User: An arginine sits at the end of a strand in this target, a bacterial universal stress protein. How does the 64-residue minibinder meet it?

Target: MYKRILVPVDGSSASLNGLDEAVRLAKTGGAALRVLHVVDGIAFVGEHSAFTADAESFRRSGKKMMDDVMSRVRKQPVRADSLIVENLTGRAADSIVKEARKWRADLIVMGTHGRRGFNRFVFGSDAELVVRTAQVPVLLVRGRARSTKAGARRKKKSR

Starting binder: MSEFEKKYEKVLEKIDANEELTEEDKEVLKERLKNNPGGRFLEVPREQAEEVGKILAEAWEKLR

Here is the predicted structure of the unmutated complex.
């Protein structure tokens, strides 16, 4: 079983879907969970546009999101903690891979909006770079079943 | 493309289509991880993430 699962979150529904599945995996295997949020520092240290976003505003928003997330995660029977890191390189994937190595994660779980299943994903993103550079397995979780009959209301009587 | 890679591609197609995996399919996934542990990833529908995650966990534990 995986011992330490790293789960990057950014508050999007995709990232929260990934978190939900990581929690299920951690419960099954008794793994420790680290919920990671990367604050994008490049938005306030960009060349001549350091004012595009207030770094304090990003930190505050990230903390609020993380508090909300962790209040739900802590209700689950899993060992979980959280970590917020600032990324000044403009690529959150660098921080994700660095933290996975530093914390000795055995698995990275990420949510995506991707729709490919041939061991490829079609959109350049932090997930793509993480997959290329991580030295541990990466499980990418797609939100809804792809190309489903949306008119059939994918709500199959809940489980 | 090798015979094993063809089997793996078919399993990926089943995962993408949210089809149930047979025991043979699960063994193909485990074997892939053993042969290529570094940089390994799978993209799965949310509905299959727990099942596939358990398969990877079993295979990964034997590699560690």
């Amino acid at each position: 079983m995986y011992k330490r699962i790293l789960v990057p979150v950014d508050g999007s529904s995709a990232s929260l879907n990934g978190l939900d599945e990581a929690v299920r995996l951690a419960k099954t295997g008794g793994a420790a969970l680290r919920v990671l949020h990367v604050v994008d520092g490049i938005a306030f240290v960009g060349e001549h546009s350091a004012f595009t976003a207030d770094a304090e505003s990003f930190r505050r928003s990230g903390k609020k999101m993380m508090d909300d997330v962790m209040s739900r995660v802590r209700k689950q029977p899993v060992r979980a903690d959280s970590l917020i890191v600032e990324n000044l390189t403009g690529r959150a994937a660098d921080s994700i891979v660095k933290e996975a190595r530093k914390w000795r994660a055995d698995l990275i779980v990420m949510g995506t909006h991707g729709r490919r299943g041939f061991n490829r994903f079609v959109f350049g993103s932090d997930a793509e770079l993480v997959v290329r550079t991580a030295q541990v397995p990466v499980l990418l979780v797609r939100g809804r079943a792809r190309s489903t009959k949306a008119g059939a209301r994918r709500k199959k009587k809940s489980r | 493309m090798s015979e094993f890679e063809k089997k793996y591609e078919k399993v990926l197609e089943k995962i993408d289509a949210n089809e149930e995996l047979t025991e043979e399919d699960k063994e193909v996934l485990k074997e892939r991880l053993k042969n290529n542990p570094g940089g390994r990833f799978l993209e799965v529908p949310r509905e299959q993430a727990e099942e596939v995650g358990k398969i990877l966990a079993e295979a990964w534990e034997k590699l560690r």

Advisor: That is target R142, which forms salt bridges with binder D16 and E43. The binder's strand pairs with target V138, L140 and R142, while its third helix lies across the neighboring surface. All structures and outcomes here are computed by a prediction model, and real binding may differ. Each step is compared with the incumbent, the best design so far.

User: What does L56M do in the binder's third helix?

Advisor: Computed binding goes up sharply. L56 only grazed target Y2 and L139, whereas methionine settles against L139. Its longer, flexible side chain probably reaches this hydrophobic strand residue more easily. Binder E61 loses its hydrogen bond to the backbone of target M1, but L56M joins the incumbent.

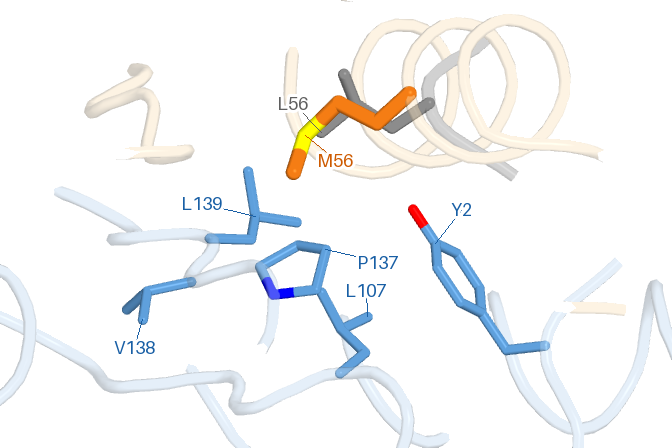
Binder L56M is shown with target Y2, L107, P137, V138 and L139, with the old side chain gray, the new one orange and target residues blue. Only one of the repeated predictions is pictured each time, with dashes for its possible hydrogen bonds; some don't hold up in repeat predictions, and the text doesn't count them.

User: And R40Q+R46K, on either side of the binder's strand?

Advisor: The pair is predicted to bind far worse and is dropped. Q40 keeps the backbone bond to target V138 but leaves P137. K46 still hydrogen-bonds to target N17 and R142, but lacks the arginine's salt bridges to D20 and E21. Since they change together, neither mutation can be singled out.

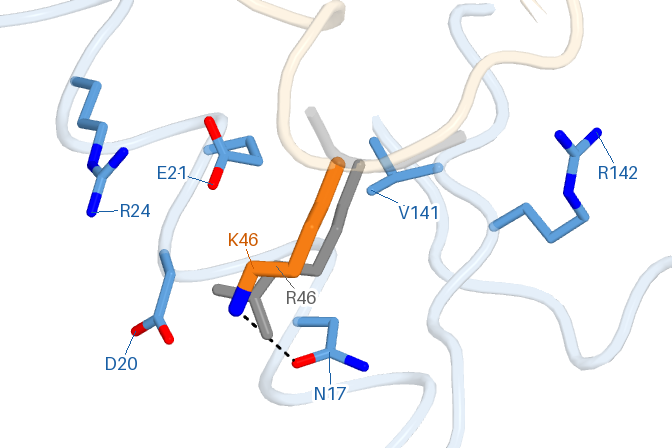
Binder R46K is shown with target N17, D20, E21, R24, V141 and R142.

User: What about P45E+A57Y, in the strand and third helix?

Advisor: It comes out behind in the prediction, so the incumbent stays. E45 gains a salt bridge with target R142, and Y57 adds a hydrogen bond to the backbone of target M1. However, binder R46 loses its backbone bond to R142, and binder A49 leaves target V141. The new polar contacts may come at the cost of a poorer fit where the strand ends.

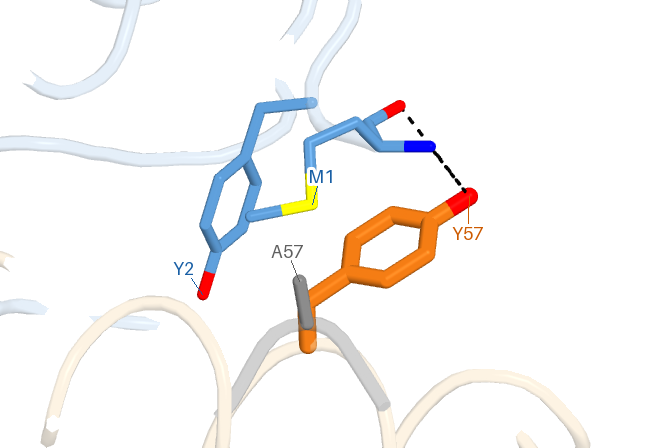
Binder A57Y is shown with target M1 and Y2.

User: How does L42V fare, within the binder's strand?

Advisor: Computed binding drops steeply, and the mutation is set aside. Valine makes the same backbone bonds to target V138 and L140 as leucine. Elsewhere, binder A49 loses target V141 and binder W60 gains target V136. That hints at a shifted helix, but hardly explains so large a loss.

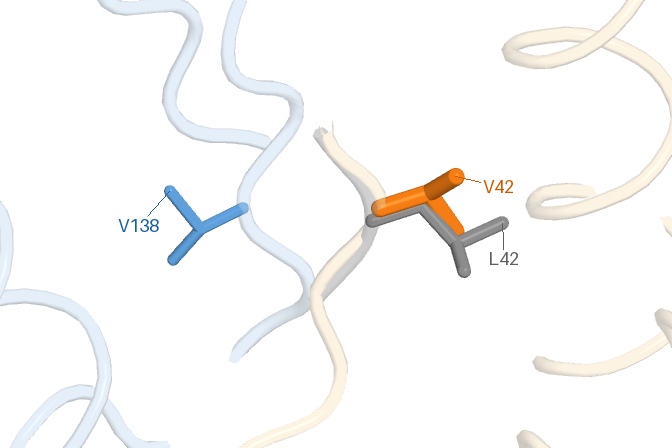
Binder L42V is shown with target V138.

User: What happens with G53A, midway along the third helix?

Advisor: It is predicted to bind worse, so glycine stays. Alanine keeps the backbone bond to target Y2 and adds contact with L25, but binder E43, A49 and K54 lose their packing against target R142, V141 and T28, respectively. Even a methyl group may wedge the helix away here.

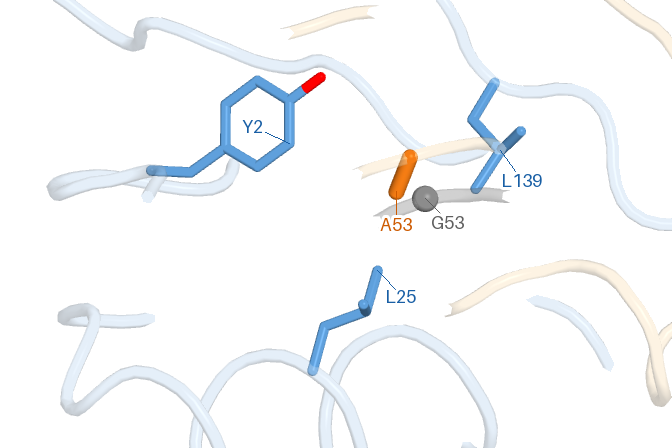
Binder G53A is shown with target Y2, L25 and L139.

User: And A57L, one turn further on?

Advisor: This comes out ahead in the prediction and becomes the incumbent. Alanine lay against target M1 and Y2, while leucine nestles among K3, L25, D106 and L107. Binder G53 gives up its bond to Y2, but binder E50, K54 and M56 gain packing on target T28, L25 and L107. Leucine seems to fill a partly hydrophobic hollow and seat the helix more closely.

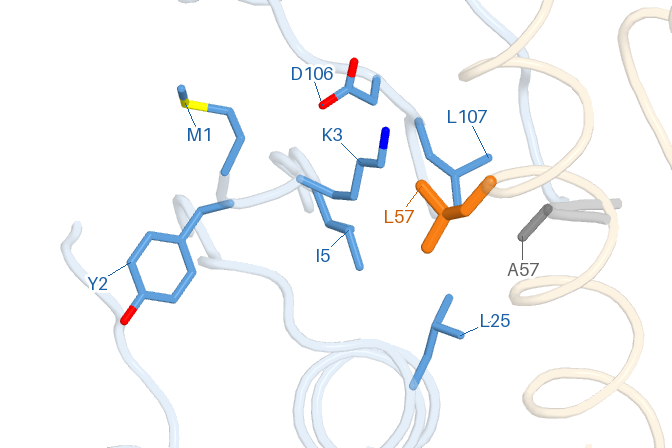
Binder A57L is shown with target M1, Y2, K3, I5, L25, D106 and L107.

User: What does L42V do on this background?

Advisor: Now computed binding goes up, and V42 is carried forward. The backbone bonds to target V138 and L140 are again unchanged, so the contacts do not explain the reversal. Valine generally suits strands, but the only sequence difference from the earlier attempt is A57L, so its benefit appears to depend on how the helix sits.

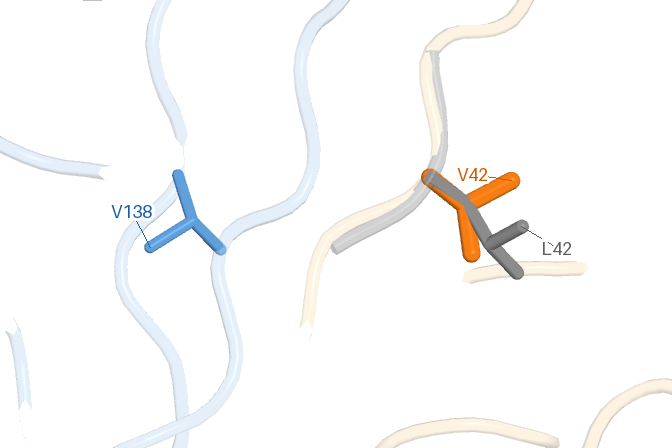
Binder L42V is shown with target V138.

User: What about E47R+E50D, early in the third helix?

Advisor: The pair falls far behind in the prediction, with no reliable bound arrangement, and is discarded. Binder E47 had no lasting target contact, while E50 rested on target R24 and T28 and hydrogen-bonded to T28. Reversing a charge near target arginines could hurt, as could shortening residue 50; this step cannot separate them.

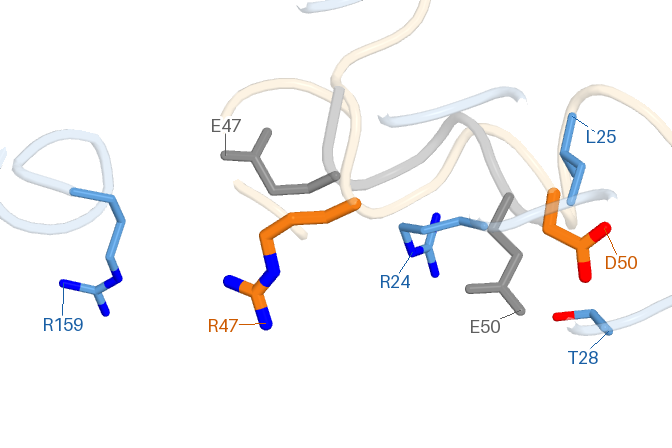
Binder E50D and E47R are shown with target R24, L25, T28 and R159.

User: And A17R, in the binder's first helix?

Advisor: Computed binding goes down, so alanine remains. Neither side chain holds a steady contact with the target, and the only gain is a salt bridge from binder E47 to target R144. The contacts leave the loss unexplained.

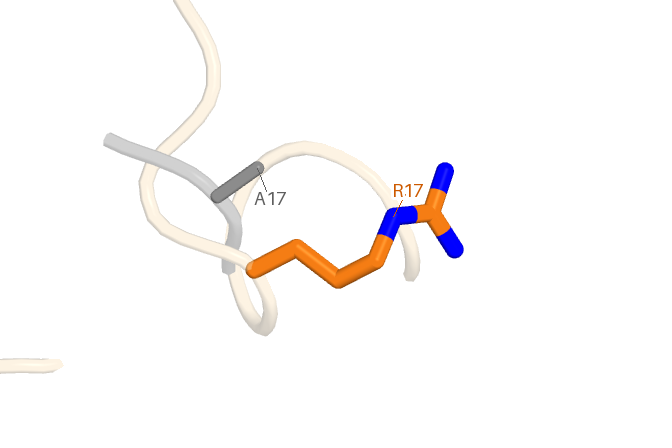
Binder A17R is shown with no target residue near enough to draw.

User: How does V44R do in the strand?

Advisor: It is predicted to bind much worse, and the model cannot place it with confidence. V44 packed against target L139 while its backbone paired with L140 and R142. A long, charged side chain probably cannot fit that snug hydrophobic spot, and the incumbent keeps valine.

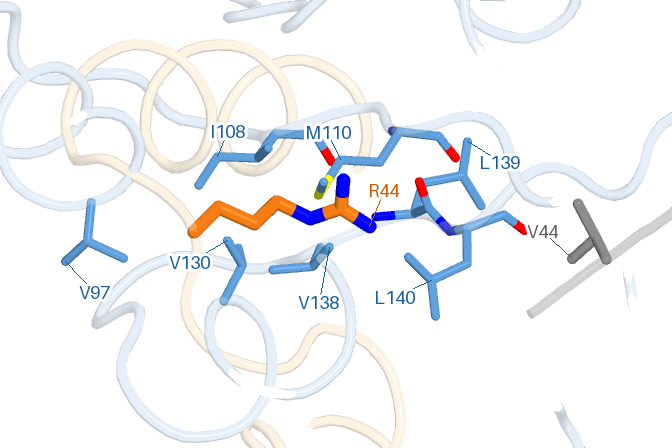
Binder V44R, laid onto the earlier design's pose, is shown with target V97, I108, M110, V130, V138, L139 and L140.

User: What about E47K by itself?

Advisor: It comes out behind in the prediction and is not kept. Neither residue contacts the target consistently, though binder E43 loses its packing on target F121. As with E47R, a positive charge may be unwelcome near target R144 and the basic tail that follows.

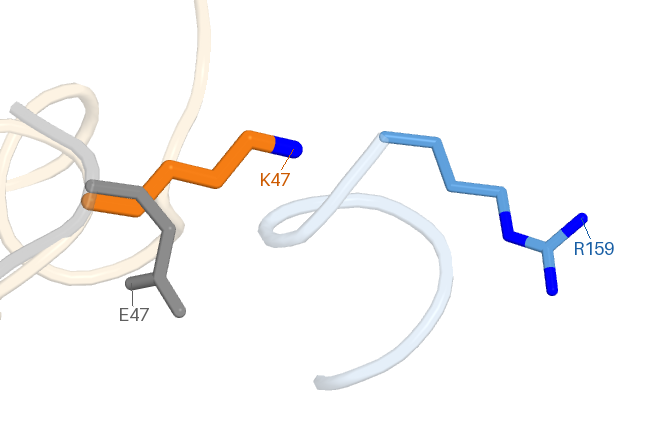
Binder E47K is shown with target R159.

User: And G38E+K62E, in the loop before the strand and near the binder's end?

Advisor: Computed binding rises, and both mutations enter the incumbent. G38 only brushed target V131, and neither glutamate makes a lasting contact. Binder R46 even ends up near the like-charged target R144. A more negative binder may suit the target's basic patches, but the contacts do not establish that, or show which mutation matters.

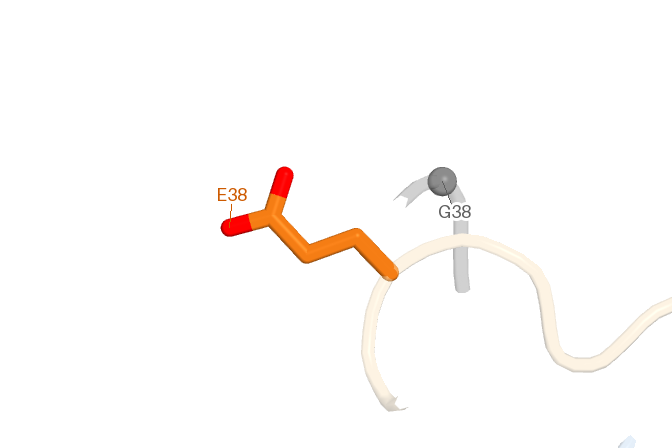
Binder G38E is shown with the old binder laid onto the new pose and no target residue near enough to draw.

User: What does E47D do?

Advisor: Predicted binding is about level, so E47 stays. Aspartate loses a faint contact with target R144, binder R46 is no longer close to that arginine, and binder F41 gains target F123. Alongside E47K, this suggests that charge matters more than length here.

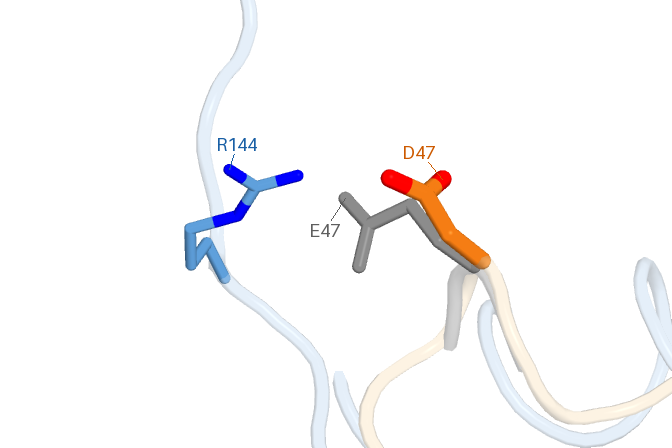
Binder E47D is shown with target R144.

User: How about F41M+A49I, in the strand and third helix?

Advisor: Computed binding plunges, leaving no trustworthy pose, and the incumbent stands. F41 covered target V131 and V138, and A49 sat against target E21 and V141. Losing the flat aromatic ring or crowding the alanine's space could each be responsible.

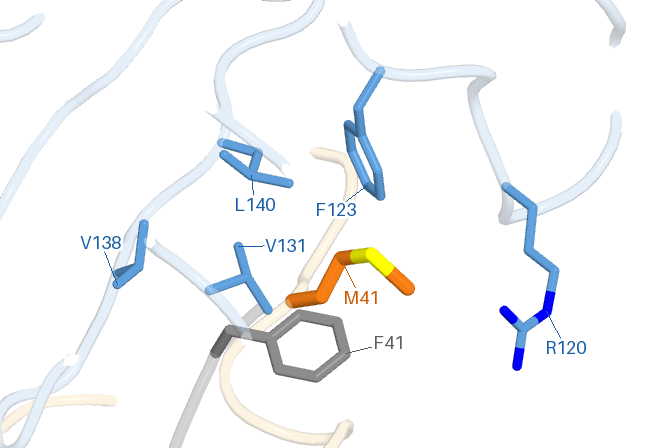
Binder F41M is shown with target R120, F123, V131, V138 and L140.

User: And R46L, at the start of the third helix?

Advisor: It roughly ties in the prediction, so R46 is retained. Leucine gives up the hydrogen bond to target N17 and the salt bridges to D20 and E21. It keeps the backbone bond to R142, packs along N17, E21 and V141 through G143, and avoids the like charge of R144. Packing and relief from repulsion may offset the lost polar contacts. The salt bridges thus look dispensable, and their loss need not explain R40Q+R46K.

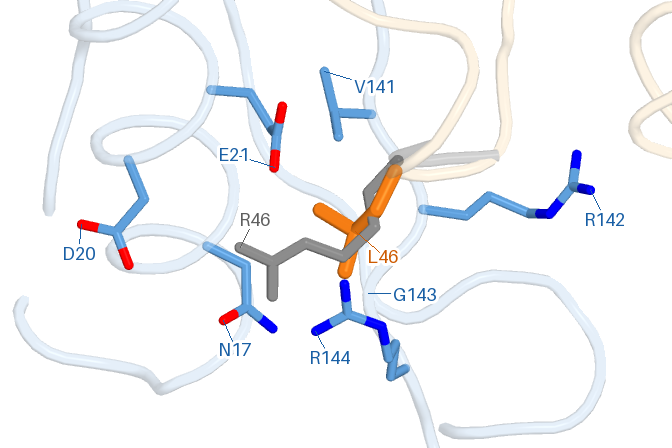
Binder R46L is shown with target N17, D20, E21, V141, R142, G143 and R144.

User: What about V44M+R64Q, in the strand and at the binder's last residue?

Advisor: This is predicted to bind far worse, with no dependable placement, and is rejected. V44 fitted against target L139 and V141, while R64 formed a salt bridge with target D106. Together with V44R, it suggests that long side chains suit position 44 poorly, though R64Q may contribute.

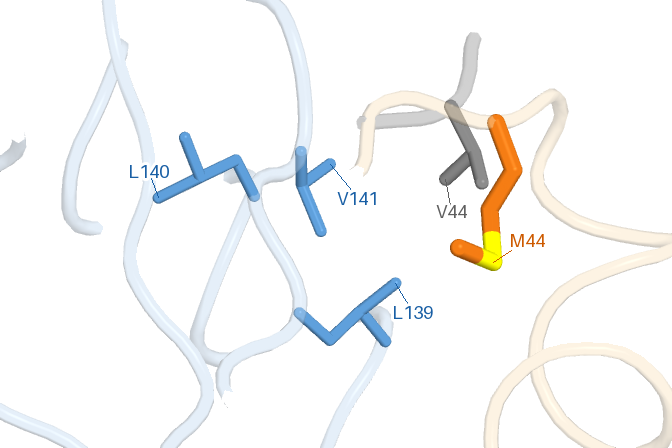
Binder V44M is shown with target L139, L140 and V141.

User: And A49M+L57V, both in the third helix?

Advisor: The pair comes out far behind in the prediction, without a convincing complex, so neither is kept. Methionine may overfill the space by target E21 and V141, while valine may fall short of the hollow at L25 and L107. Both enlargements of A49 come with another mutation, so crowding remains an inference.

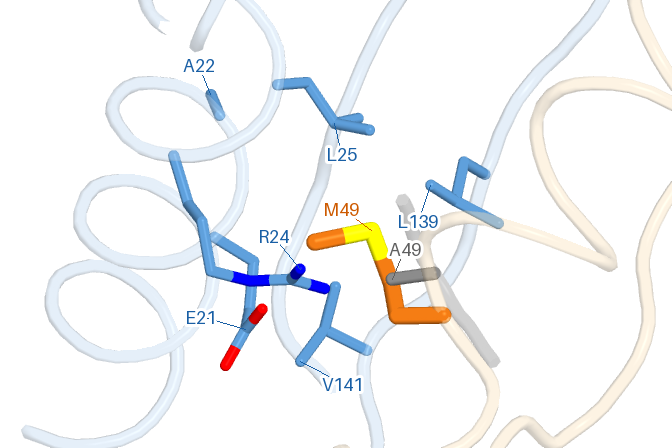
Binder A49M is shown with target E21, A22, R24, L25, L139 and V141.

User: What does E50D do alone?

Advisor: Computed binding is essentially unchanged, and E50 stays. Aspartate keeps the hydrogen bond and packing with target T28, and rests against R24 without the glutamate's salt bridge. That points toward E47R as the trouble in E47R+E50D, although the background has since changed.

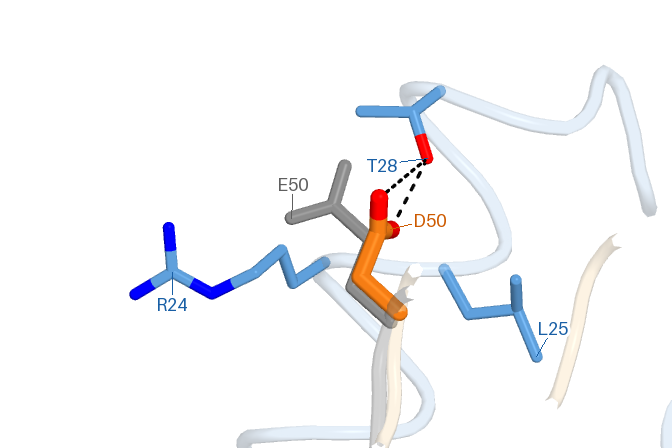
Binder E50D is shown with target R24, L25 and T28.

User: Which design is best overall?

Advisor: The incumbent carrying G38E+L42V+L56M+A57L+K62E, which is predicted to bind far better than the start, with a confidently modelled interface.

Final binder: MSEFEKKYEKVLEKIDANEELTEEDKEVLKERLKNNPEGRFVEVPREQAEEVGKIMLEAWEELR

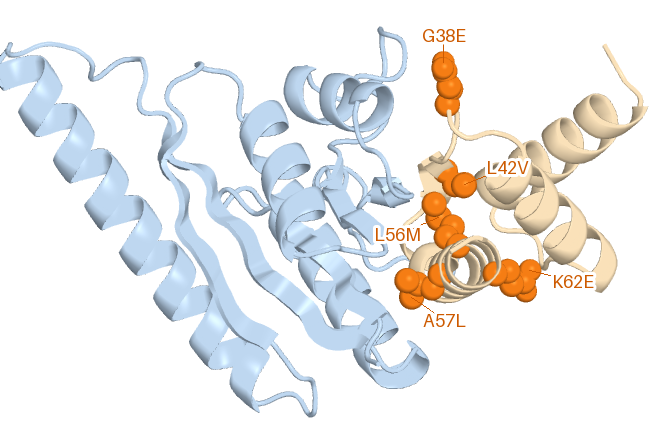
The final complex is shown with the target pale blue, the binder pale orange and side chains that differ from the start as orange spheres.

User: So what does this target want from a binder?

Advisor: The predictions favor a strand paired with target V138, L140 and R142, with compact valine at binder position 44 and aromatic F41 retained over target V131 and V138. Beside it, they favor a helix that presents flexible, hydrophobic M56 to target L139 and L57 to the hollow at L25 and L107. Valine at binder position 42 is favored only with L57 present.

Around that core, binder D16 and E43 pair with target R142, and binder R64 with target D106. Binder position 46 accepts arginine or leucine, and positions 47 and 50 accept either acid. The predictions argue against long side chains at binder position 44, added bulk at 53 and probably 49, and positive charge at 17 or 47.